# Antibody variants against a GATA-type domain-containing protein

The target is a GATA-type domain-containing protein from Physalacriaceae.

Target sequence (residues written without a prefix): MTEYPSLFTDSEMQKWGLECGIGWEGLIRQICDELKGKDVAFTQIKEIFGKLRIYVGKADRETRRYLEDMEKKSGKVCEKCGRTGDLAVSNGWLFATCEECAKERGREFRWLEDVQKEQSR

Starting antibody Fv (heavy chain H: and light chain L:, each numbered sequentially): VH: QVQLVQSGAEVKKPGSSVKVSCKASGYTFPFTYISWVRQAPGQGLEYLGYIIPIVDVVNYNDKFKGRVTITADKSTSTAYMELSSLRSEDTAVYYCARRDGSRSSMEEDVWGQGTMVTVSS VL: DVVMTQSPLSLPVTLGQPASISCRSSQSLLDSDGNTNLYWFQQRPGQSPRRLIYKVSNRDSGVPDRFSGSGSGTDFTLKISRVEAEDVGVYYCMQDFQFPFTFGQGTKLEIK

Computed backbone of the complex, before any changes:
Amino acid sequence: MTEYPSLFTDSEMQKWGLECGIGWEGLIRQICDELKGKDVAFTQIKEIFGKLRIYVGKADRETRRYLEDMEKKSGKVCEKCGRTGDLAVSNGWLFATCEECAKERGREFRWLEDVQKEQSR
Amino acid sequence: QVQLVQSGAEVKKPGSSVKVSCKASGYTFPFTYISWVRQAPGQGLEYLGYIIPIVDVVNYNDKFKGRVTITADKSTSTAYMELSSLRSEDTAVYYCARRDGSRSSMEEDVWGQGTMVTVSS
Amino acid sequence: DVVMTQSPLSLPVTLGQPASISCRSSQSLLDSDGNTNLYWFQQRPGQSPRRLIYKVSNRDSGVPDRFSGSGSGTDFTLKISRVEAEDVGVYYCMQDFQFPFTFGQGTKLEIK
């Protein structure tokens, strides 16, 4: 992202770019705005098990806590379209999705909370 | 750099149980997808099930109805597969395998060395 | 369950010659995201399986470019342009479109 030059100085981050769906662009921009002016650089930004996973070089505890909170929040944002969503499971894959985008996939899916409730019994 | 090291070979009697361990090295264990696959001597590959440790989701191939249990211990980075009510047909090499939890990358394929389980009277 | 059928099951090949292995699924492996959920594995004698190809045609890191995958829908092919001695082993196709994930029967490649 050219709007945040100090955050995107790492060569691996520049090489791979954002490794996630465009529906999280708003979240990522919000993160960049919060970290703007801090001595922080991203080394990787990707999706893992339906949530954002954000890697940084050196960062203080407050910054790492903020990133952890935003990673958690990403599970409630549809990775495809950016609308409100939740985590779903389909064929062993986790993804953050709104119901409309999940149905558009044309495959059976289940909400993660439902699966967890059944397996905890 | 990620390795999966399995427990050693076992000789078991029919009707008993076996528990095979799969220890991962590295910091990626909570963000992994661990599968269990077996191969009878001279035969092909057969999928037993998987676990996603970060969310404690498991799924089992119905062929093994009630006989297979897959668990994980995040503090030791170790997954386990237990097969009960052993029969001679369960004689096989049992593999654990992991993949990255990222849907976008799909890059990492890591297998354990295999654990031979022999069931004989 | 999705049935994966390989042909041939035994493939003797002269060194330096091409080899071709077919895999057919009992249903389409194409998902709504445009991915085709078909994979190729190699198992050398005495070793664990190793993924060669993911999503039909993408080579894993460290896989020689003499290996190529192609196909769509239900019909897929793994090709080796020039077989080398190290290519001896069993080759499996596998699908992760629908659980349980299933493998083909395997194709044993031998040097004749």

All structures, and all judgments of whether an edit strengthens, weakens or preserves binding, are computed rather than measured.

## Candidate 1: G to L at position H:101

Predicted affinity following G to L at position H:101 turns out lower. In CDR-H3, H:G101 makes a backbone-to-backbone hydrogen bond with target F49. The leucine variant cannot be placed reliably, so its contacts are unknown. Such a close approach of two backbones plausibly needs the small size or flexibility of glycine. The starting design remains the best so far.

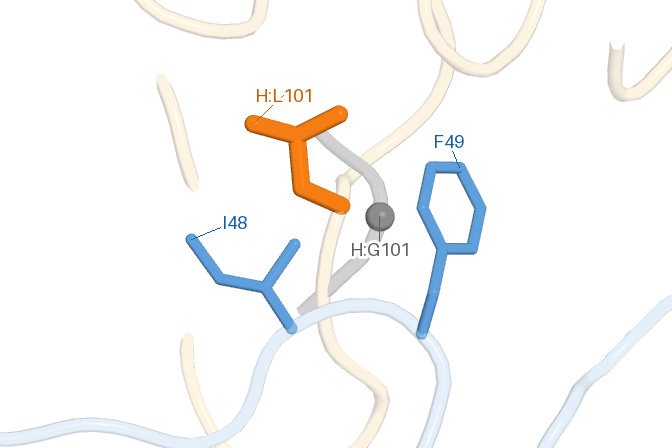
G to L at position H:101 near target I48 and F49, with the old side chain gray, the new one orange and target residues blue. Only one of the repeated predictions is pictured each time, with dashes for its possible hydrogen bonds; the text counts only contacts that most of the models share.

## Candidate 2: F to D at position H:31 and Y to M at position H:33

For these two CDR-H1 edits, the model expects binding to rise sharply. H:F31 rests against target R53, whereas H:D31 forms a salt bridge with it and also contacts I48. H:Y33 lies against F49, while H:M33 meets G92, as H:I52 now does too.

Pairing a carboxylate with a positively charged arginine is a likely benefit, but the two edits arrive together and neither can take sole credit. Both are carried forward.

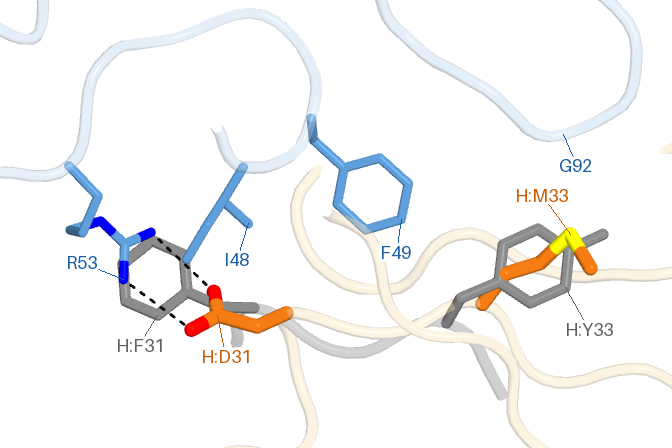
F to D at position H:31 and Y to M at position H:33, with target I48, F49, R53 and G92.

## Candidate 3: S to L at position H:102

S to L at position H:102, within CDR-H3, is predicted to disfavor binding. Serine hydrogen-bonds to the backbone of target E47. Leucine, which has no hydroxyl, leans on K46 instead, and H:I54 loses its contact with F49. The new packing seems a poor trade for a well-placed hydrogen bond, and serine stays.

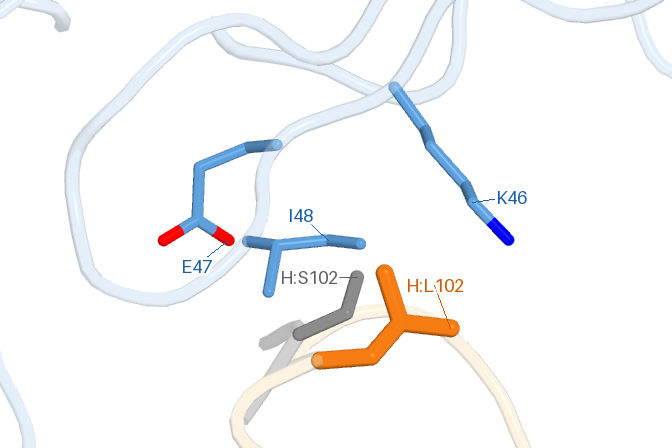
S to L at position H:102, with target K46, E47 and I48.

## Candidate 4: S to R at position H:105 and F to I at position L:97

Computed affinity after this pair is essentially unchanged. In CDR-H3, H:S105 only grazes target E19 and K46, while arginine contacts W16 and forms a salt bridge with E19. In CDR-L3, isoleucine preserves the packing against R107 and the backbone hydrogen bond to N91, but drops the one to R107. Elsewhere, H:M106 gains contact with W93 and H:I54 loses F49. Gains and losses may cancel, and neither edit is kept.

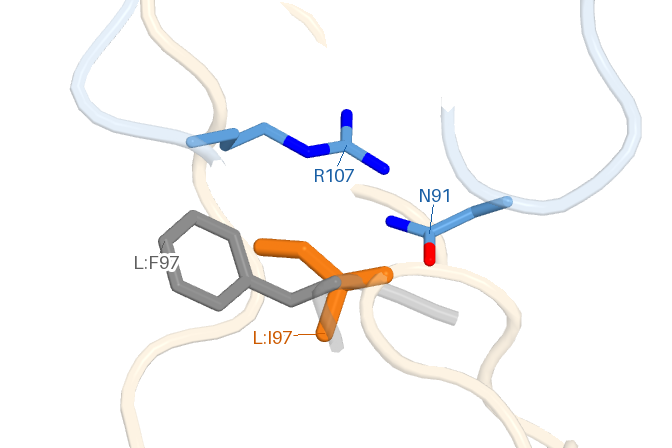
F to I at position L:97, with target N91 and R107.

## Candidate 5: T to S at position H:32

With T to S at position H:32, binding is expected to rise. This CDR-H1 edit removes a methyl group and retains the hydroxyl. Both residues merely brush target F49, so the contacts do not explain the gain. This candidate becomes the best design so far.

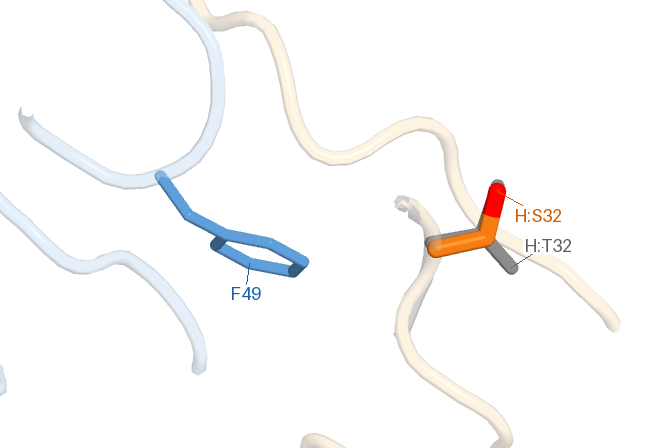
T to S at position H:32, with target F49.

## Candidate 6: Q to K at position L:98

Q to K at position L:98, within CDR-L3, has a neutral influence on modelled binding. Glutamine and lysine both make only marginal contact with target N91, and the added positive charge finds no steady partner. Glutamine is retained.

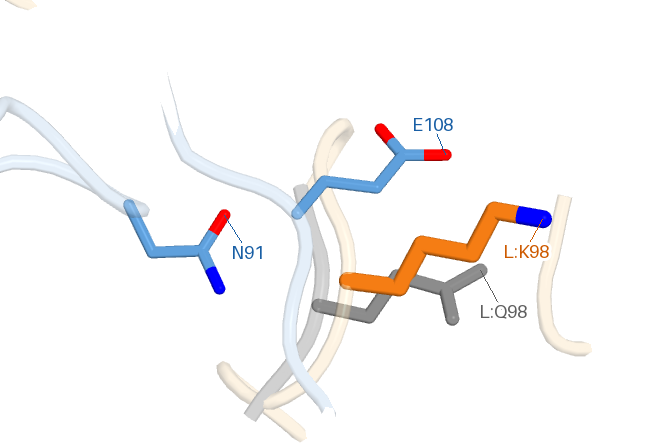
Q to K at position L:98, with target N91 and E108.

## Candidate 7: S to D at position L:32 and D to E at position L:33

Predicted affinity following these CDR-L1 edits comes out about the same. Position L:32 sits against target R105 as either serine or aspartate. L:D33 has a salt bridge with R105, but the longer glutamate makes no lasting contact, so conserving a charge need not conserve its pairing. The new negative charge at L:32 might offset the loss. Neither edit goes forward.

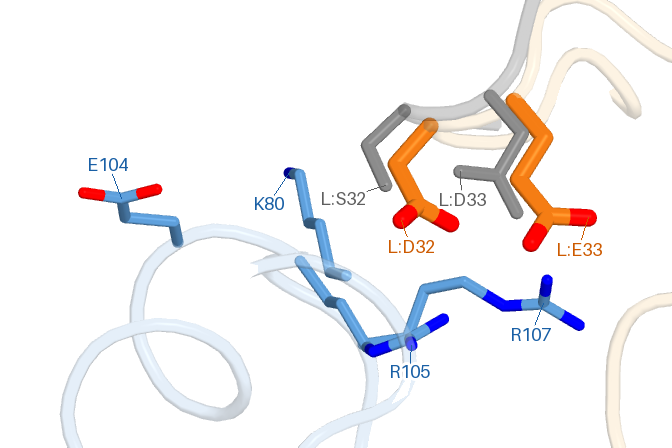
S to D at position L:32 and D to E at position L:33, with target K80, E104, R105 and R107.

## Candidate 8: P to T at position H:30 and F to V at position L:99

For this pair, the model expects binding to rise. Position H:30, in CDR-H1, only skims target F49 before and after. In CDR-L3, L:F99 has a backbone hydrogen bond to N91, a residue that valine scarcely reaches. Meanwhile the L:D96 backbone gains a hydrogen bond to N91, and H:R99 comes against G92 as H:M33 eases away from it.

The benefit may lie in this rearrangement of neighbors, though it cannot be assigned to either edit. Both join the best design so far.

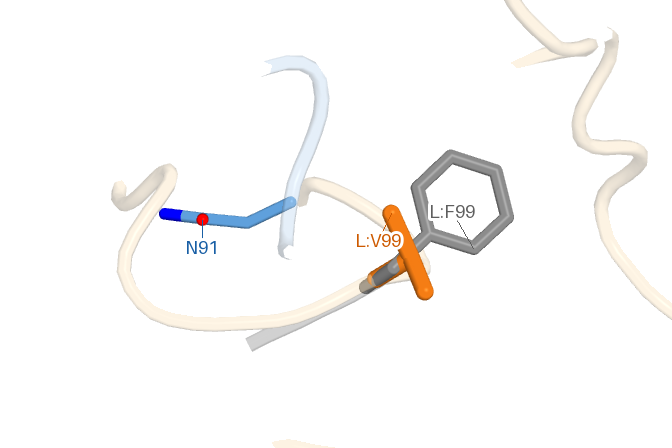
F to V at position L:99, with target N91.

## Candidate 9: S to K at position H:104 and D to Y at position L:96

Together, these edits in CDR-H3 and CDR-L3 are predicted to be neutral. H:S104 touches target E19 and hydrogen-bonds to its backbone; lysine contacts E19 and C20 without that bond. L:Y96 gives up the backbone hydrogen bond to N91 and hardly reaches W93.

L:V99 gains packing and a backbone hydrogen bond with N91, which may compensate. However, H:R99 loses its bond to the N91 backbone, and both H:R99 and H:I52 stop packing against G92. The edits are set aside.

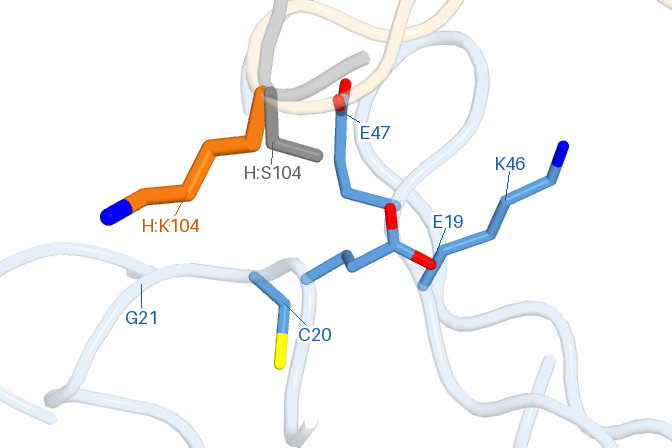
S to K at position H:104, with target E19, C20, G21, K46 and E47.

## Candidate 10: M to S at position H:33

Computed affinity after M to S at position H:33 turns out lower. In the best design so far, this CDR-H1 methionine lightly touches target F49 and G92. Serine keeps only the faint F49 contact, and H:R99 loses its packing against G92. The bulk of methionine may help hold that neighbor in place. Methionine stays.

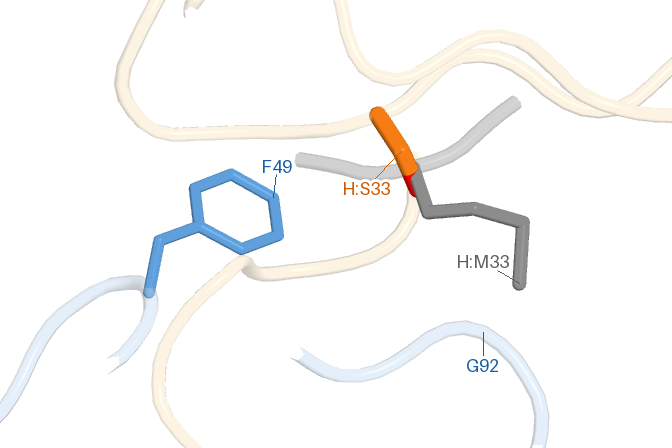
M to S at position H:33, with target F49 and G92.

## Candidate 11: Q to H at position L:98

For Q to H at position L:98, the model expects binding to hold. Glutamine's glancing contact with target N91 disappears, while adjacent L:V99 settles against N91. Taken with the lysine variant, this suggests that the side chain here contributes little. The edit is not kept.

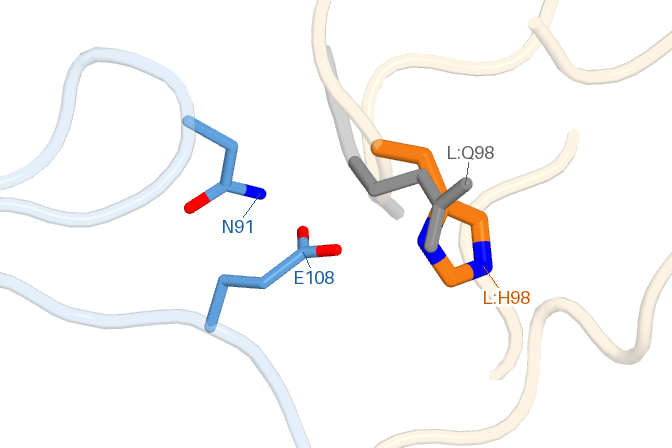
Q to H at position L:98, with target N91 and E108.

## Candidate 12: I to L at position H:54

I to L at position H:54, within CDR-H2, has a neutral effect on predicted binding. Both isomers lie against target F49, whose aromatic ring apparently accepts either branching pattern in a nonpolar partner of this size. Isoleucine remains.

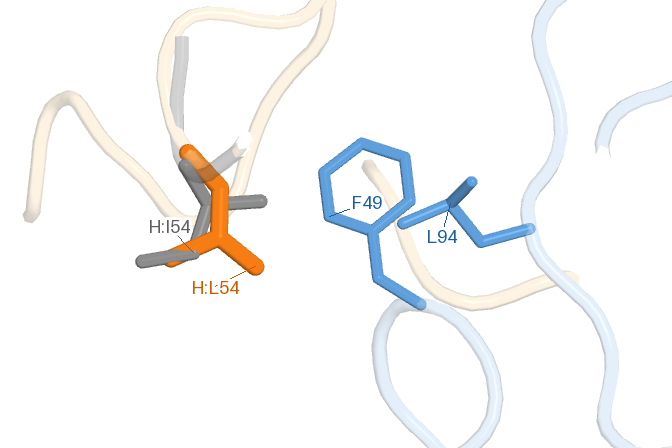
I to L at position H:54, with target F49 and L94.

## Candidate 13: T to N at position H:30 and D to N at position L:33

Modelled affinity following these two edits is lower. In CDR-H1, asparagine stays at the fringe of target F49, as threonine does. In CDR-L1, L:D33 pairs with K80 in the best design so far, and neutral asparagine forms no stable contact.

Losing the negative charge is a plausible cause, since candidate 7 loses a salt bridge here but stays acidic and holds its ground. The H:30 edit could also contribute. Neither is carried forward.

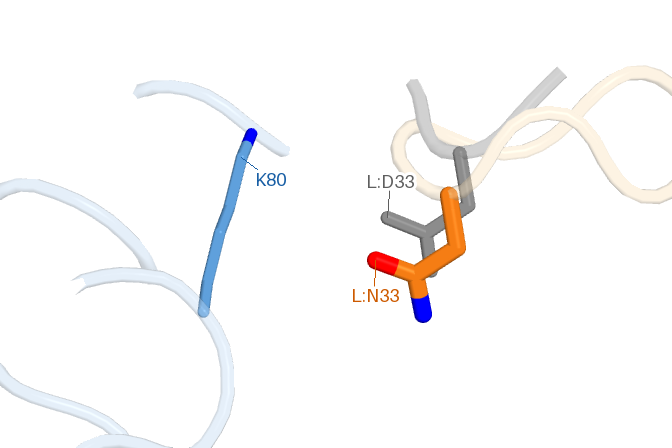
D to N at position L:33, with target K80.

## Candidate 14: S to G at position H:105 and S to A at position L:32

With these two serines replaced, binding is expected to hold. Glycine in CDR-H3 gives up only faint contacts with target E19 and K46, and alanine in CDR-L1 meets R105 just as serine does. Neither hydroxyl appears important, and the best design so far stands.

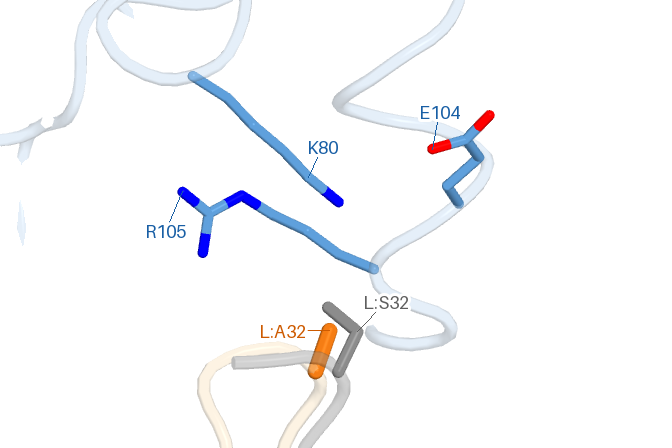
S to A at position L:32, with target K80, E104 and R105.

## The best design overall

Candidate 8 ranks highest, with predicted binding far better than that of the start. It carries H:T30, H:D31, H:S32, H:M33 and L:V99.

Its sequence: VH: QVQLVQSGAEVKKPGSSVKVSCKASGYTFTDSMISWVRQAPGQGLEYLGYIIPIVDVVNYNDKFKGRVTITADKSTSTAYMELSSLRSEDTAVYYCARRDGSRSSMEEDVWGQGTMVTVSS VL: DVVMTQSPLSLPVTLGQPASISCRSSQSLLDSDGNTNLYWFQQRPGQSPRRLIYKVSNRDSGVPDRFSGSGSGTDFTLKISRVEAEDVGVYYCMQDFQVPFTFGQGTKLEIK

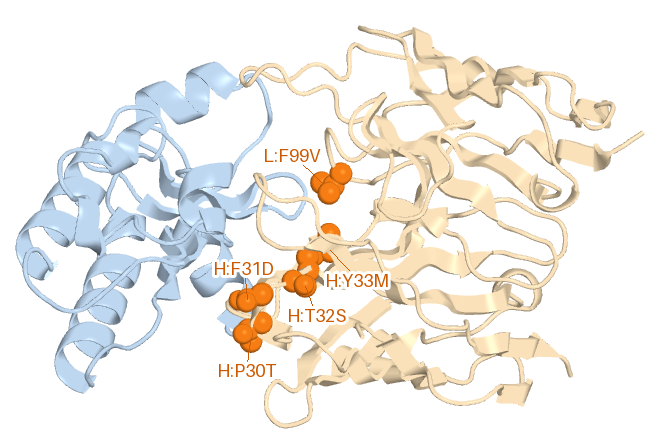
The whole final complex, with the target pale blue, the binder pale orange and side chains that differ from the start as orange spheres.

## What this target wants from a binder

The predictions favor complementary charges at specific sites. Aspartates H:D31, L:D31 and L:D33 pair with target R53, R107 and K80 respectively, while H:R103 bridges E47 and E79 and lies against W93 and F95. Beside that arginine, the model prefers small residues: glycine at H:101 against the F49 backbone, and serine at H:102 for its bond to the E47 backbone.

Much of the nonpolar contact comes from CDR-H2, where H:I52, H:I54, H:V55 and H:V57 together cover F49, L94, L112 and V115. H:Y50, H:R99 and CDR-L3 surround N91 to W93 with packing and hydrogen bonds, although many of these positions are untested. At the margins, the predictions favor methionine over serine at H:33, serine over threonine at H:32, and H:T30 together with L:V99.

They argue against leucine at H:101 or H:102, and probably against neutralizing L:D33. The variants at L:32, L:98 and H:105 leave predicted binding about the same, even when one adds a salt bridge, so each new contact must be weighed against what is lost elsewhere.